# Side-chain changes in a minibinder against a putative quinol monooxygenase

A site that mixes greasy side chains, charged groups and exposed backbone poses a chemical problem: a binder must cover the nonpolar surface without stranding polar groups that water would otherwise satisfy. Here the site belongs to a putative quinol monooxygenase from Hyphomicrobiales, and the binder is a helical protein of 91 residues. All structures and effects on binding come from computation, not experiment.

Target sequence: MIAMITRRGVPDFATLAVGAATQGRNGMTKGTRGAPPLSRGEMQNLYVQIAELEIDPVQLEDYKAAVEEQIATAVSEEAGVLVLYAVAERENPSHVRVFEIYRDTDAYRSHLESAHFKKYKAATAKMVKSLKLIQATPVVLGAKDLNGHDMERRLAD

Starting binder: MSLEELAEKYADEIFKDKKLTEDFLIEAYLQKKGGYGLPETQELYELIAKKLIKRLSEEEIKKSYEATIKYLEEEGYNYDKEELKEYFKNR

Predicted structure:
Amino acid sequence: MIAMITRRGVPDFATLAVGAATQGRNGMTKGTRGAPPLSRGEMQNLYVQIAELEIDPVQLEDYKAAVEEQIATAVSEEAGVLVLYAVAERENPSHVRVFEIYRDTDAYRSHLESAHFKKYKAATAKMVKSLKLIQATPVVLGAKDLNGHDMERRLAD
Amino acid sequence: MSLEELAEKYADEIFKDKKLTEDFLIEAYLQKKGGYGLPETQELYELIAKKLIKRLSEEEIKKSYEATIKYLEEEGYNYDKEELKEYFKNR
């Protein structure tokens, strides 16, 4: 058994690799000034996920603060975290969706092992009424640079 | 080793200790309700929980259900009683 043990003494399987060793190297090499565009095969190596959360409405502002801290840290510190976009439904703000893109499965596993994610998970465990994780395949991925919109750090309203 | 075989191995070890069995069933429910992980991780928790529940008597299942409610309420977790009943039905 190679699982870690939780605080209650039970095995923790969050990082356990069982029979599914996806060793995908995306073929990115040093030799260009920027990251090369992703090929279709490299896009299929991405770990893409949508998290659908229902948050206890009384705790929604605390949840927003926690997820903001976690995402800011993850994007800053983890090269394998490519996108983390958390949004709330306009007409039902306690229904939150997070669009997640990781370089590969190993990057996702590393994210789950990070101190900032474990802090977020512990802080929000009692705020979350439900969570659904939907693994996805990219159809197309497009974005513009959001630097100007994110530089002022938005505070929770 | 398949996830099924691994789950059987863990269930064997966990079941040796009744307190650990109860604690694992609580953790597996919390993982199902709001835990992150790879799909294989989520499946492993579910498989182990099902195997443990199959090994419990009807009286032990009721005790574990009541212990789970007590833990969730004392810790302040959100939960749905009908969802928890389905979790313990083992079908």

Mutations always refer to the binder. Each variant is built on, and compared with, the current lead, which at first is the starting binder.

## The central loop and its surroundings

The first variant changes Leu38 to Phe. Leu38 lies in the loop after the binder's second helix, against target Tyr47 and Tyr108. The mutation is predicted to impair binding severely. No reliable bound arrangement emerges, and a plausible reason is that the rigid ring fits poorly where leucine sat.

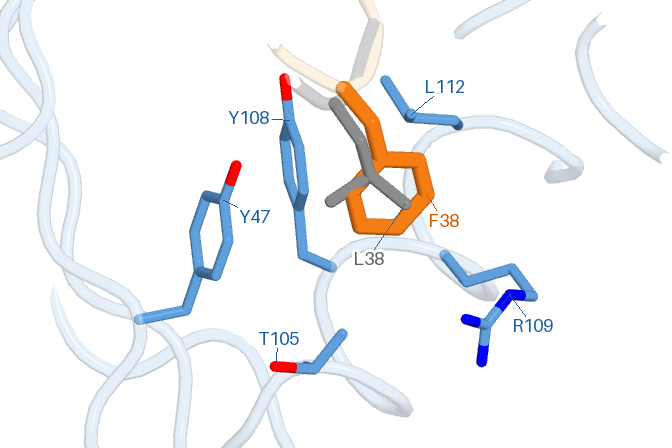
Leu38 to Phe near target Tyr47 and Tyr108, with the old side chain gray, the new one orange and target residues blue. Here and below, any dashes link polar atoms that lie close in one sampled model; only those that persist from model to model count as bonds in the text.

The next variant combines Glu27 to Lys with Leu38 to Glu. Glu27, in the second helix, rests on target Val10, while Leu38 meets the two tyrosines. Against the current lead, its predicted binding is far inferior. The model cannot place it with confidence. A carboxylate may be costly at a nonpolar contact, but the charge reversal at position 27 could also contribute.

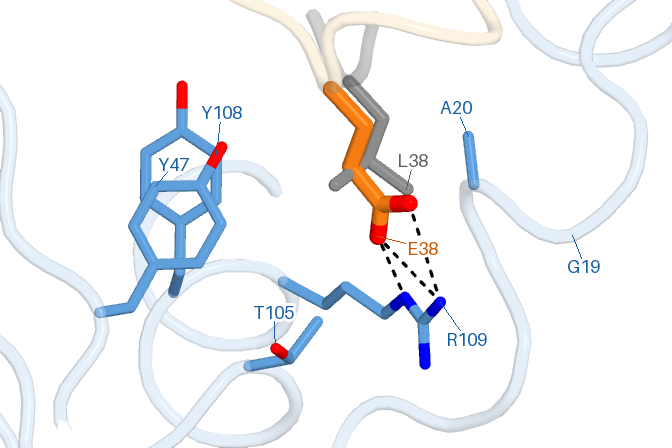
Leu38 to Glu, with target Tyr47, Tyr108 and Arg109.

Tyr77 to Glu alters the loop after the fourth helix, where the tyrosine lies against target Ala125 and Lys126. The computed effect is strongly unfavorable. No dependable complex results, suggesting that a possible charge pair with the lysine cannot replace the ring's broad packing surface.

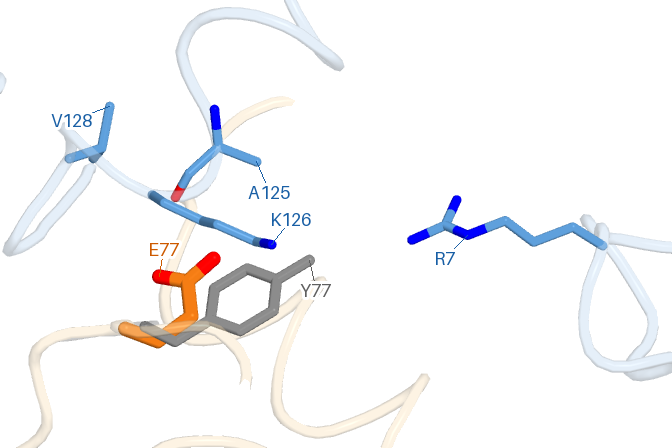
Tyr77 to Glu, overlaid on the earlier pose, with target Ala125 and Lys126.

Leu20 to Ala and Phe24 to Tyr come together in the second helix. Both original residues touch target Val10, and Phe24 also reaches target Phe13. The pair is predicted to strengthen the interaction, and this variant becomes the current lead. Ala20 has no persistent contact, whereas Tyr24 keeps both partners and adds target Pro11. The smaller neighbor may let the ring settle differently, though neither mutation can be credited alone.

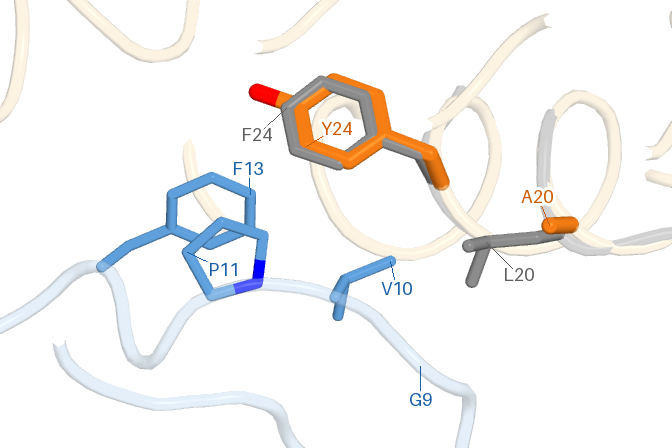
Phe24 to Tyr and Leu20 to Ala, with target Val10, Pro11 and Phe13.

## Along the target's 125–131 segment

Asn78 to Ala shortens a loop residue that touches target Asp56 and Lys129 and hydrogen-bonds to the backbone of target Lys126. The mutation is predicted to improve binding greatly, and it is carried forward. Ala78 still meets Asp56 and bonds to Lys126 backbone to backbone. Binder Lys33 and Glu83 gain hydrogen bonds to the target's Ala125 backbone and Ser130, respectively, although binder Asp80 now approaches the like-charged target Glu54. A small side chain may allow the two main chains to fit together more closely.

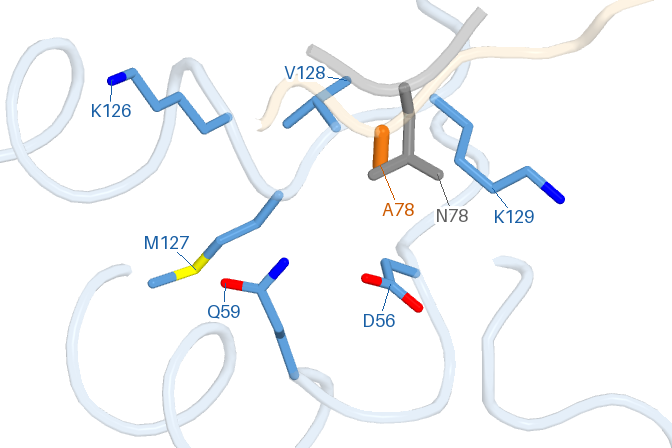
Asn78 to Ala, with target Asp56, Lys126 and Lys129.

Ile26 to His is paired with Lys33 to Asp, both in the second helix. Ile26 has no lasting target contact, but Lys33 hydrogen-bonds to the backbone of target Ala125 and Val128, and its own backbone pairs with target Leu131. Predicted binding falls far below that of the current lead. The binder has no well-defined placement. Aspartate is short and cannot donate hydrogen bonds as lysine does, a likely cost, although His26 may share responsibility.

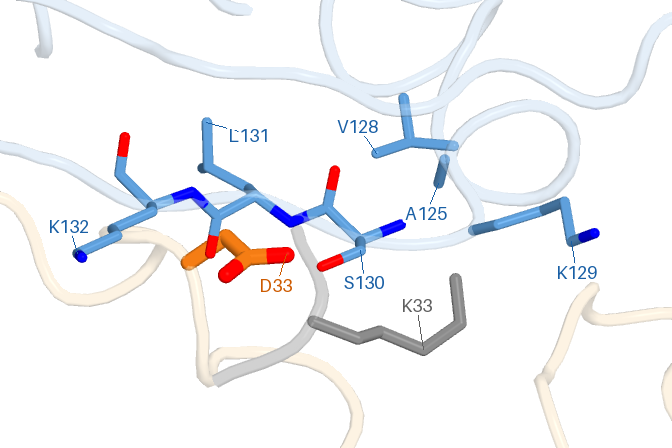
Lys33 to Asp, overlaid on the earlier pose, with target Ala125, Val128 and Leu131.

Lys33 to Arg and Ala78 to Leu enlarge the residues that bond to target Ala125, Val128 and Leu131 and to target Lys126, respectively. The modelled effect on binding is unfavorable. The binder shifts, and Arg33 keeps the Val128 and Leu131 bonds but loses Ala125. Leu78 touches target Asp56, Met127 and Lys129 but no longer bonds to Lys126. The added bulk apparently trades backbone hydrogen bonds for less useful packing.

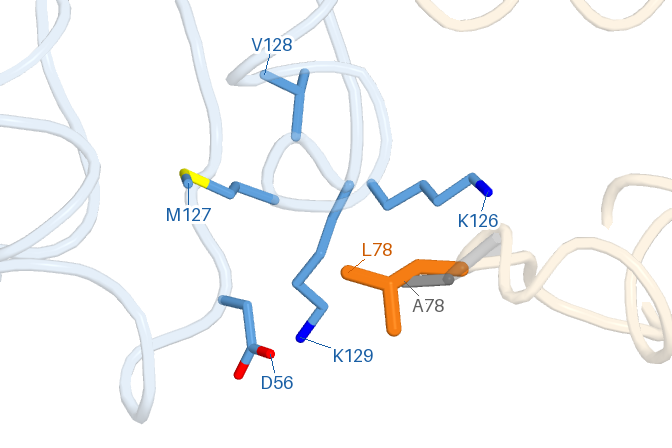
Ala78 to Leu, with the old binder overlaid on the new pose, near target Asp56, Met127 and Lys129.

## The helices and flanking loops

Pro39 to Gly removes a ring that begins the third helix and sits against target Tyr47 and Gln135. This is expected to weaken the interaction greatly. The model finds no convincing complex. Glycine offers neither proline's packing surface nor its rigidity, so the adjacent loop may also loosen.

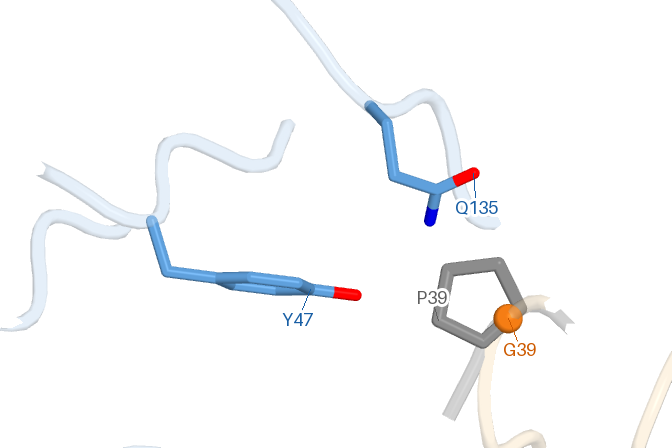
Pro39 to Gly, overlaid on the earlier pose, with target Tyr47 and Gln135.

Leu6 to Trp accompanies Tyr79 to Gln. In the current lead, Leu6 of the first helix has no stable target contact, and the loop residue Tyr79 only grazes target Lys129. Together the mutations are predicted to impair binding severely. Neither new residue engages the target consistently, while binder Lys33 loses its bonds to target Ala125 and Val128 and gains one to Lys129. The damage may be indirect, through the binder's own packing.

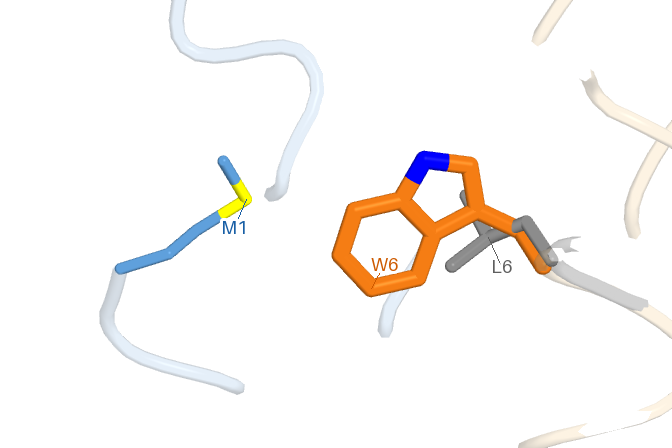
Leu6 to Trp, with the old binder overlaid on the new pose, near target Met1.

Tyr24 to Phe and Ala78 to Asn restore two starting residues. Tyr24 makes no steady contact in the current lead's model, while Ala78 touches target Asp56 and bonds to target Lys126. The variant's computed binding is far inferior. It adopts no reliable pose. This agrees with the earlier gain from alanine at position 78, although the lost hydroxyl at position 24 may also matter.

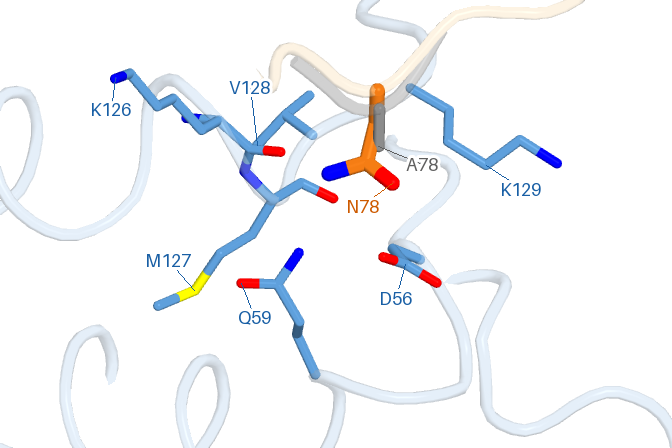
Ala78 to Asn, overlaid on the earlier pose, with target Asp56, Lys126 and Lys129.

Lys32 to Gly, in the second helix, is combined with Tyr79 to Phe. The original residues only brush target Leu131 and Lys129, respectively. The predicted effect is strongly unfavorable. Both light contacts persist, and binder Tyr36 even gains contacts with target Glu100 and Tyr108, so the contacts do not explain the loss. Glycine may destabilize the helix.

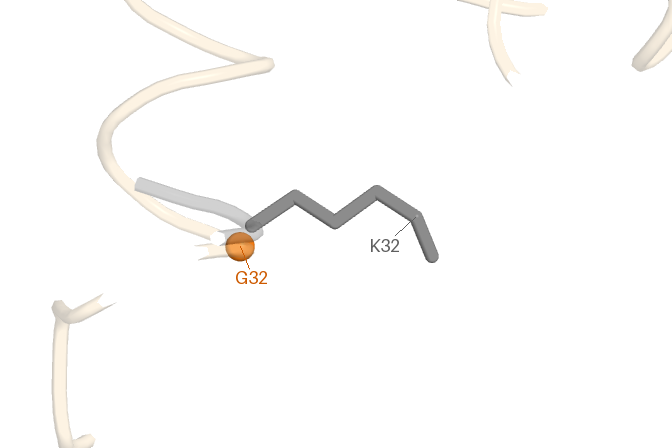
Lys32 to Gly, with the old binder overlaid on the new pose and no target residue close enough to draw.

Glu75 to Val and Ala78 to Glu replace two residues whose backbones bond to target Lys126, the first in the fourth helix. The pair is predicted to weaken the interaction greatly. The binder moves, Val75 merely touches Lys126, and Glu78 bonds to the backbone of target Lys129 while approaching target Glu54. Binder Lys33 loses its bonds to target Ala125, Val128 and Leu131. Charge repulsion and the displaced backbone are both plausible causes.

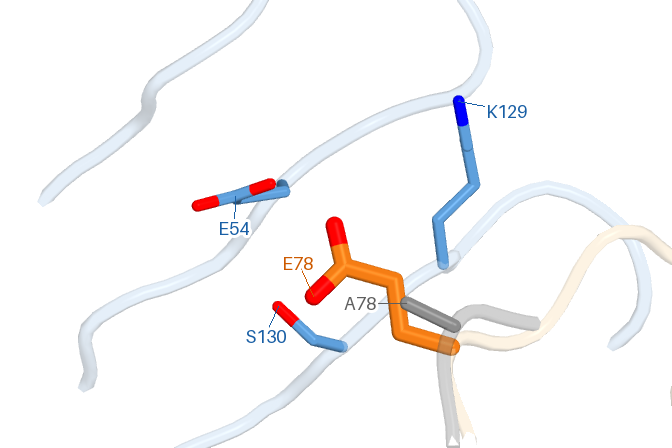
Ala78 to Glu, with the old binder overlaid on the new pose, near target Glu54 and Lys129.

## The central loop and the target's strands

Leu38 to Ile changes only the branching of a side chain that rests on target Tyr108. It is expected to impair binding. Ile38 touches target Arg109 instead, and binder Glu83 loses its bond to target Ser130. Given the phenylalanine result, this position seems to require leucine's shape as well as its nonpolar character.

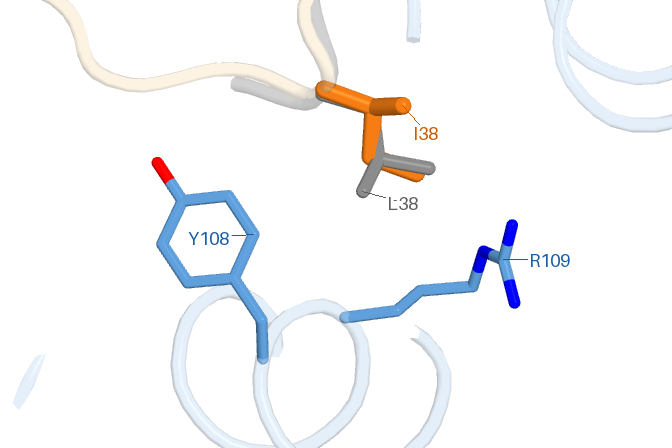
Leu38 to Ile, with the old binder overlaid on the new pose, near target Tyr108 and Arg109.

Lys33 to Leu is paired with Tyr77 to Trp. Lys33 bonds to target Ala125, Val128 and Leu131, and Tyr77 covers target Ala125 and Lys126. Compared with the current lead, modelled binding is far inferior. Trp77 keeps the tyrosine's partners, but Leu33 only packs against target Lys129. The missing hydrogen bonds are a likely cost, though the larger ring may add to it.

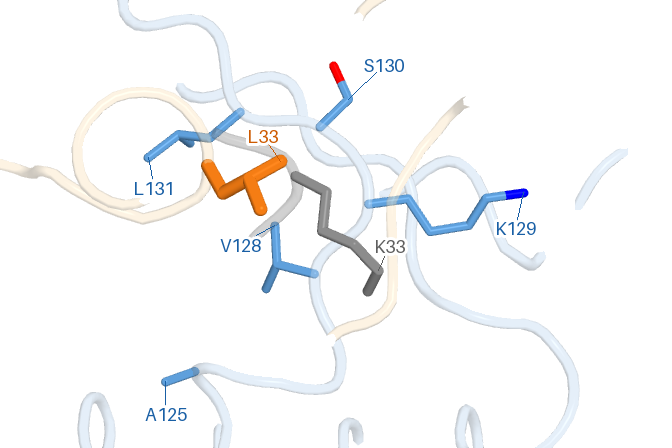
Lys33 to Leu, with target Ala125, Val128, Lys129 and Leu131.

Tyr36 to Trp comes with Glu83 to Lys. Tyr36, in the central loop, sits among target Leu112, Phe117, Leu131 and Leu133, while Glu83, in the fifth helix, bonds to target Ser130. The computed effect is favorable, and the variant becomes the current lead. Trp36 gives up Leu112, keeps the other partners and reaches target Ala51, Leu53 and Glu100. Lys83 retains the Ser130 bond and forms a salt bridge with target Glu54. Fuller packing and complementary charge could both help, but their contributions are not separated.

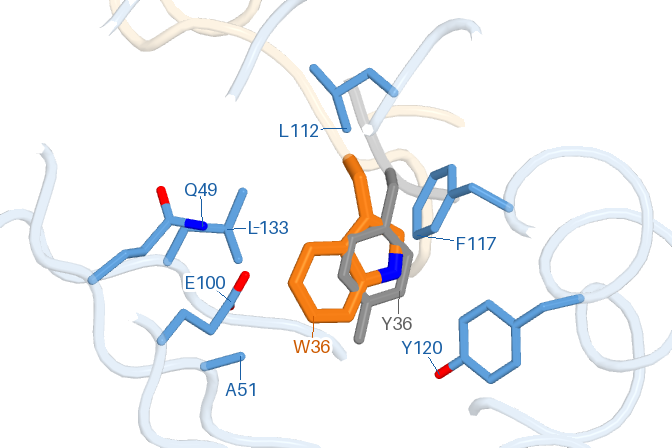
Tyr36 to Trp, with target Ala51, Glu100, Phe117 and Leu133.

Lys33 to Leu now appears alone, replacing the residue bonded to target Ala125, Val128 and Leu131. It is predicted to weaken the interaction. Leu33 again only touches target Lys129, although binder Lys32 takes over the Leu131 backbone bond. With the mutation isolated, the likely explanation is that leucine cannot replace the amine's hydrogen bonds.

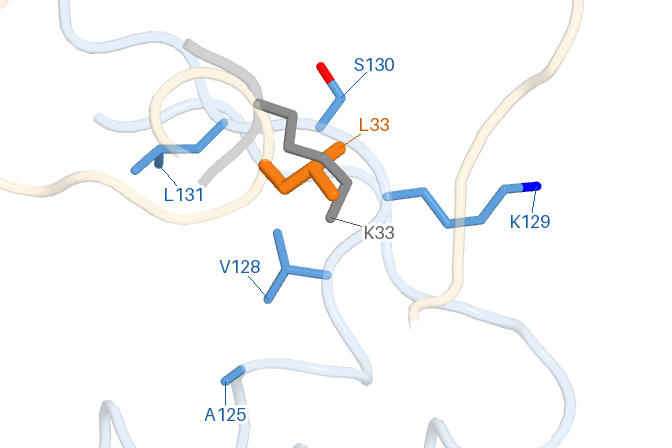
Lys33 to Leu, with target Ala125, Val128, Lys129 and Leu131.

## The target's amino-terminal loop

Leu44 to Phe is combined with Lys83 to Ser. Leu44, in the third helix, lies against target Phe13, and Lys83 engages target Glu54 and Ser130. The combination is predicted to impair binding. Phe44 meets target Leu16 instead, binder Tyr10 and Ile48 also lose Phe13, and Ser83 holds no consistent contact. Either the disturbed cluster around Phe13 or the missing salt bridge could account for the result.

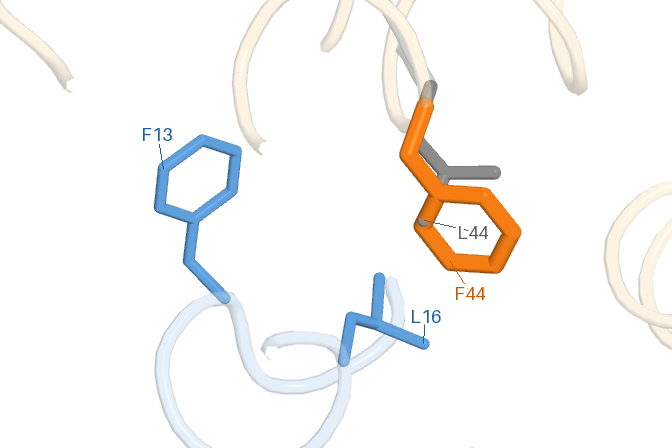
Leu44 to Phe, with target Phe13 and Leu16.

Leu6 to Tyr changes a first-helix residue with no persistent target contact. Predicted binding is essentially indistinguishable from that of the current lead, and the mutation is not kept. Tyr6 likewise finds no steady partner, which probably explains the lack of effect.

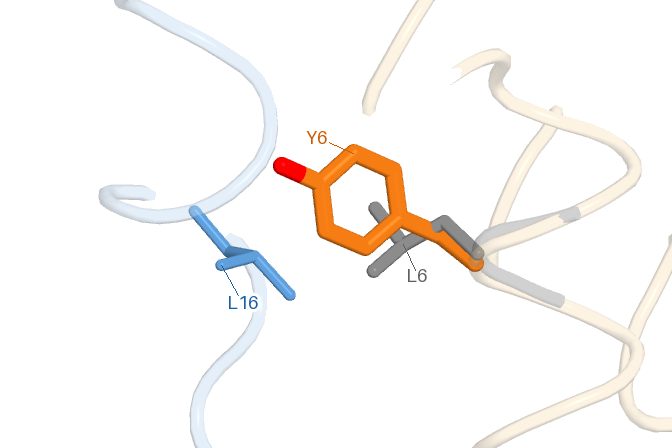
Leu6 to Tyr, with target Leu16.

## What the target wants from a binder

The best design carries Leu20 to Ala, Phe24 to Tyr, Tyr36 to Trp, Asn78 to Ala and Glu83 to Lys. It is predicted to bind far better than the starting binder, with a confidently modelled interface.

Final binder: MSLEELAEKYADEIFKDKKATEDYLIEAYLQKKGGWGLPETQELYELIAKKLIKRLSEEEIKKSYEATIKYLEEEGYAYDKEKLKEYFKNR

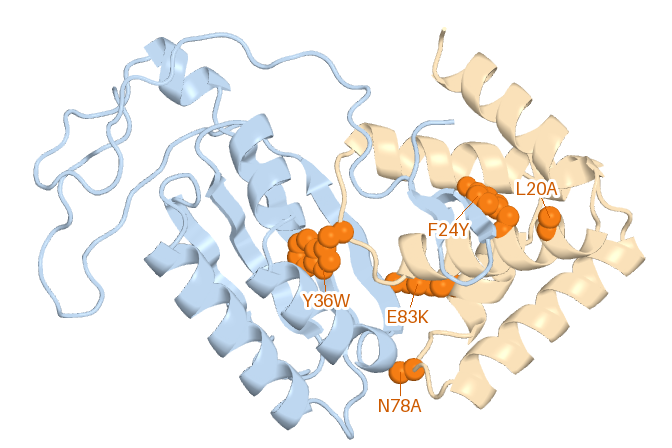
The final complex, with the target pale blue, the binder pale orange and the side chains that differ from the start as orange spheres.

The predictions favor a closely fitted nonpolar center: a large aromatic at binder position 36 against target Phe117, Leu131 and Leu133, leucine at 38 against target Tyr108, and proline at 39 against target Tyr47 and Gln135. Binder Tyr10, Tyr24, Leu44, Tyr45 and Ile48 gather around target Phe13, although none is tested alone.

Along the target's 125–131 segment, the predictions favor hydrogen bonds to the backbone, with lysine at binder position 33 and a small residue at 78, beside a tyrosine at 77 for packing. Lysine at 83 complements target Glu54, though its benefit is seen only together with Trp36.

They disfavor reshaping Leu38, removing the ring at 39 or 77, and trading backbone hydrogen bonds for nonpolar bulk. Variants that put an acid at 33, 38, 77 or 78 all fare poorly, though only the one at 77 is isolated. Even residues that hardly meet the target call for care, since changing them can bring large predicted losses.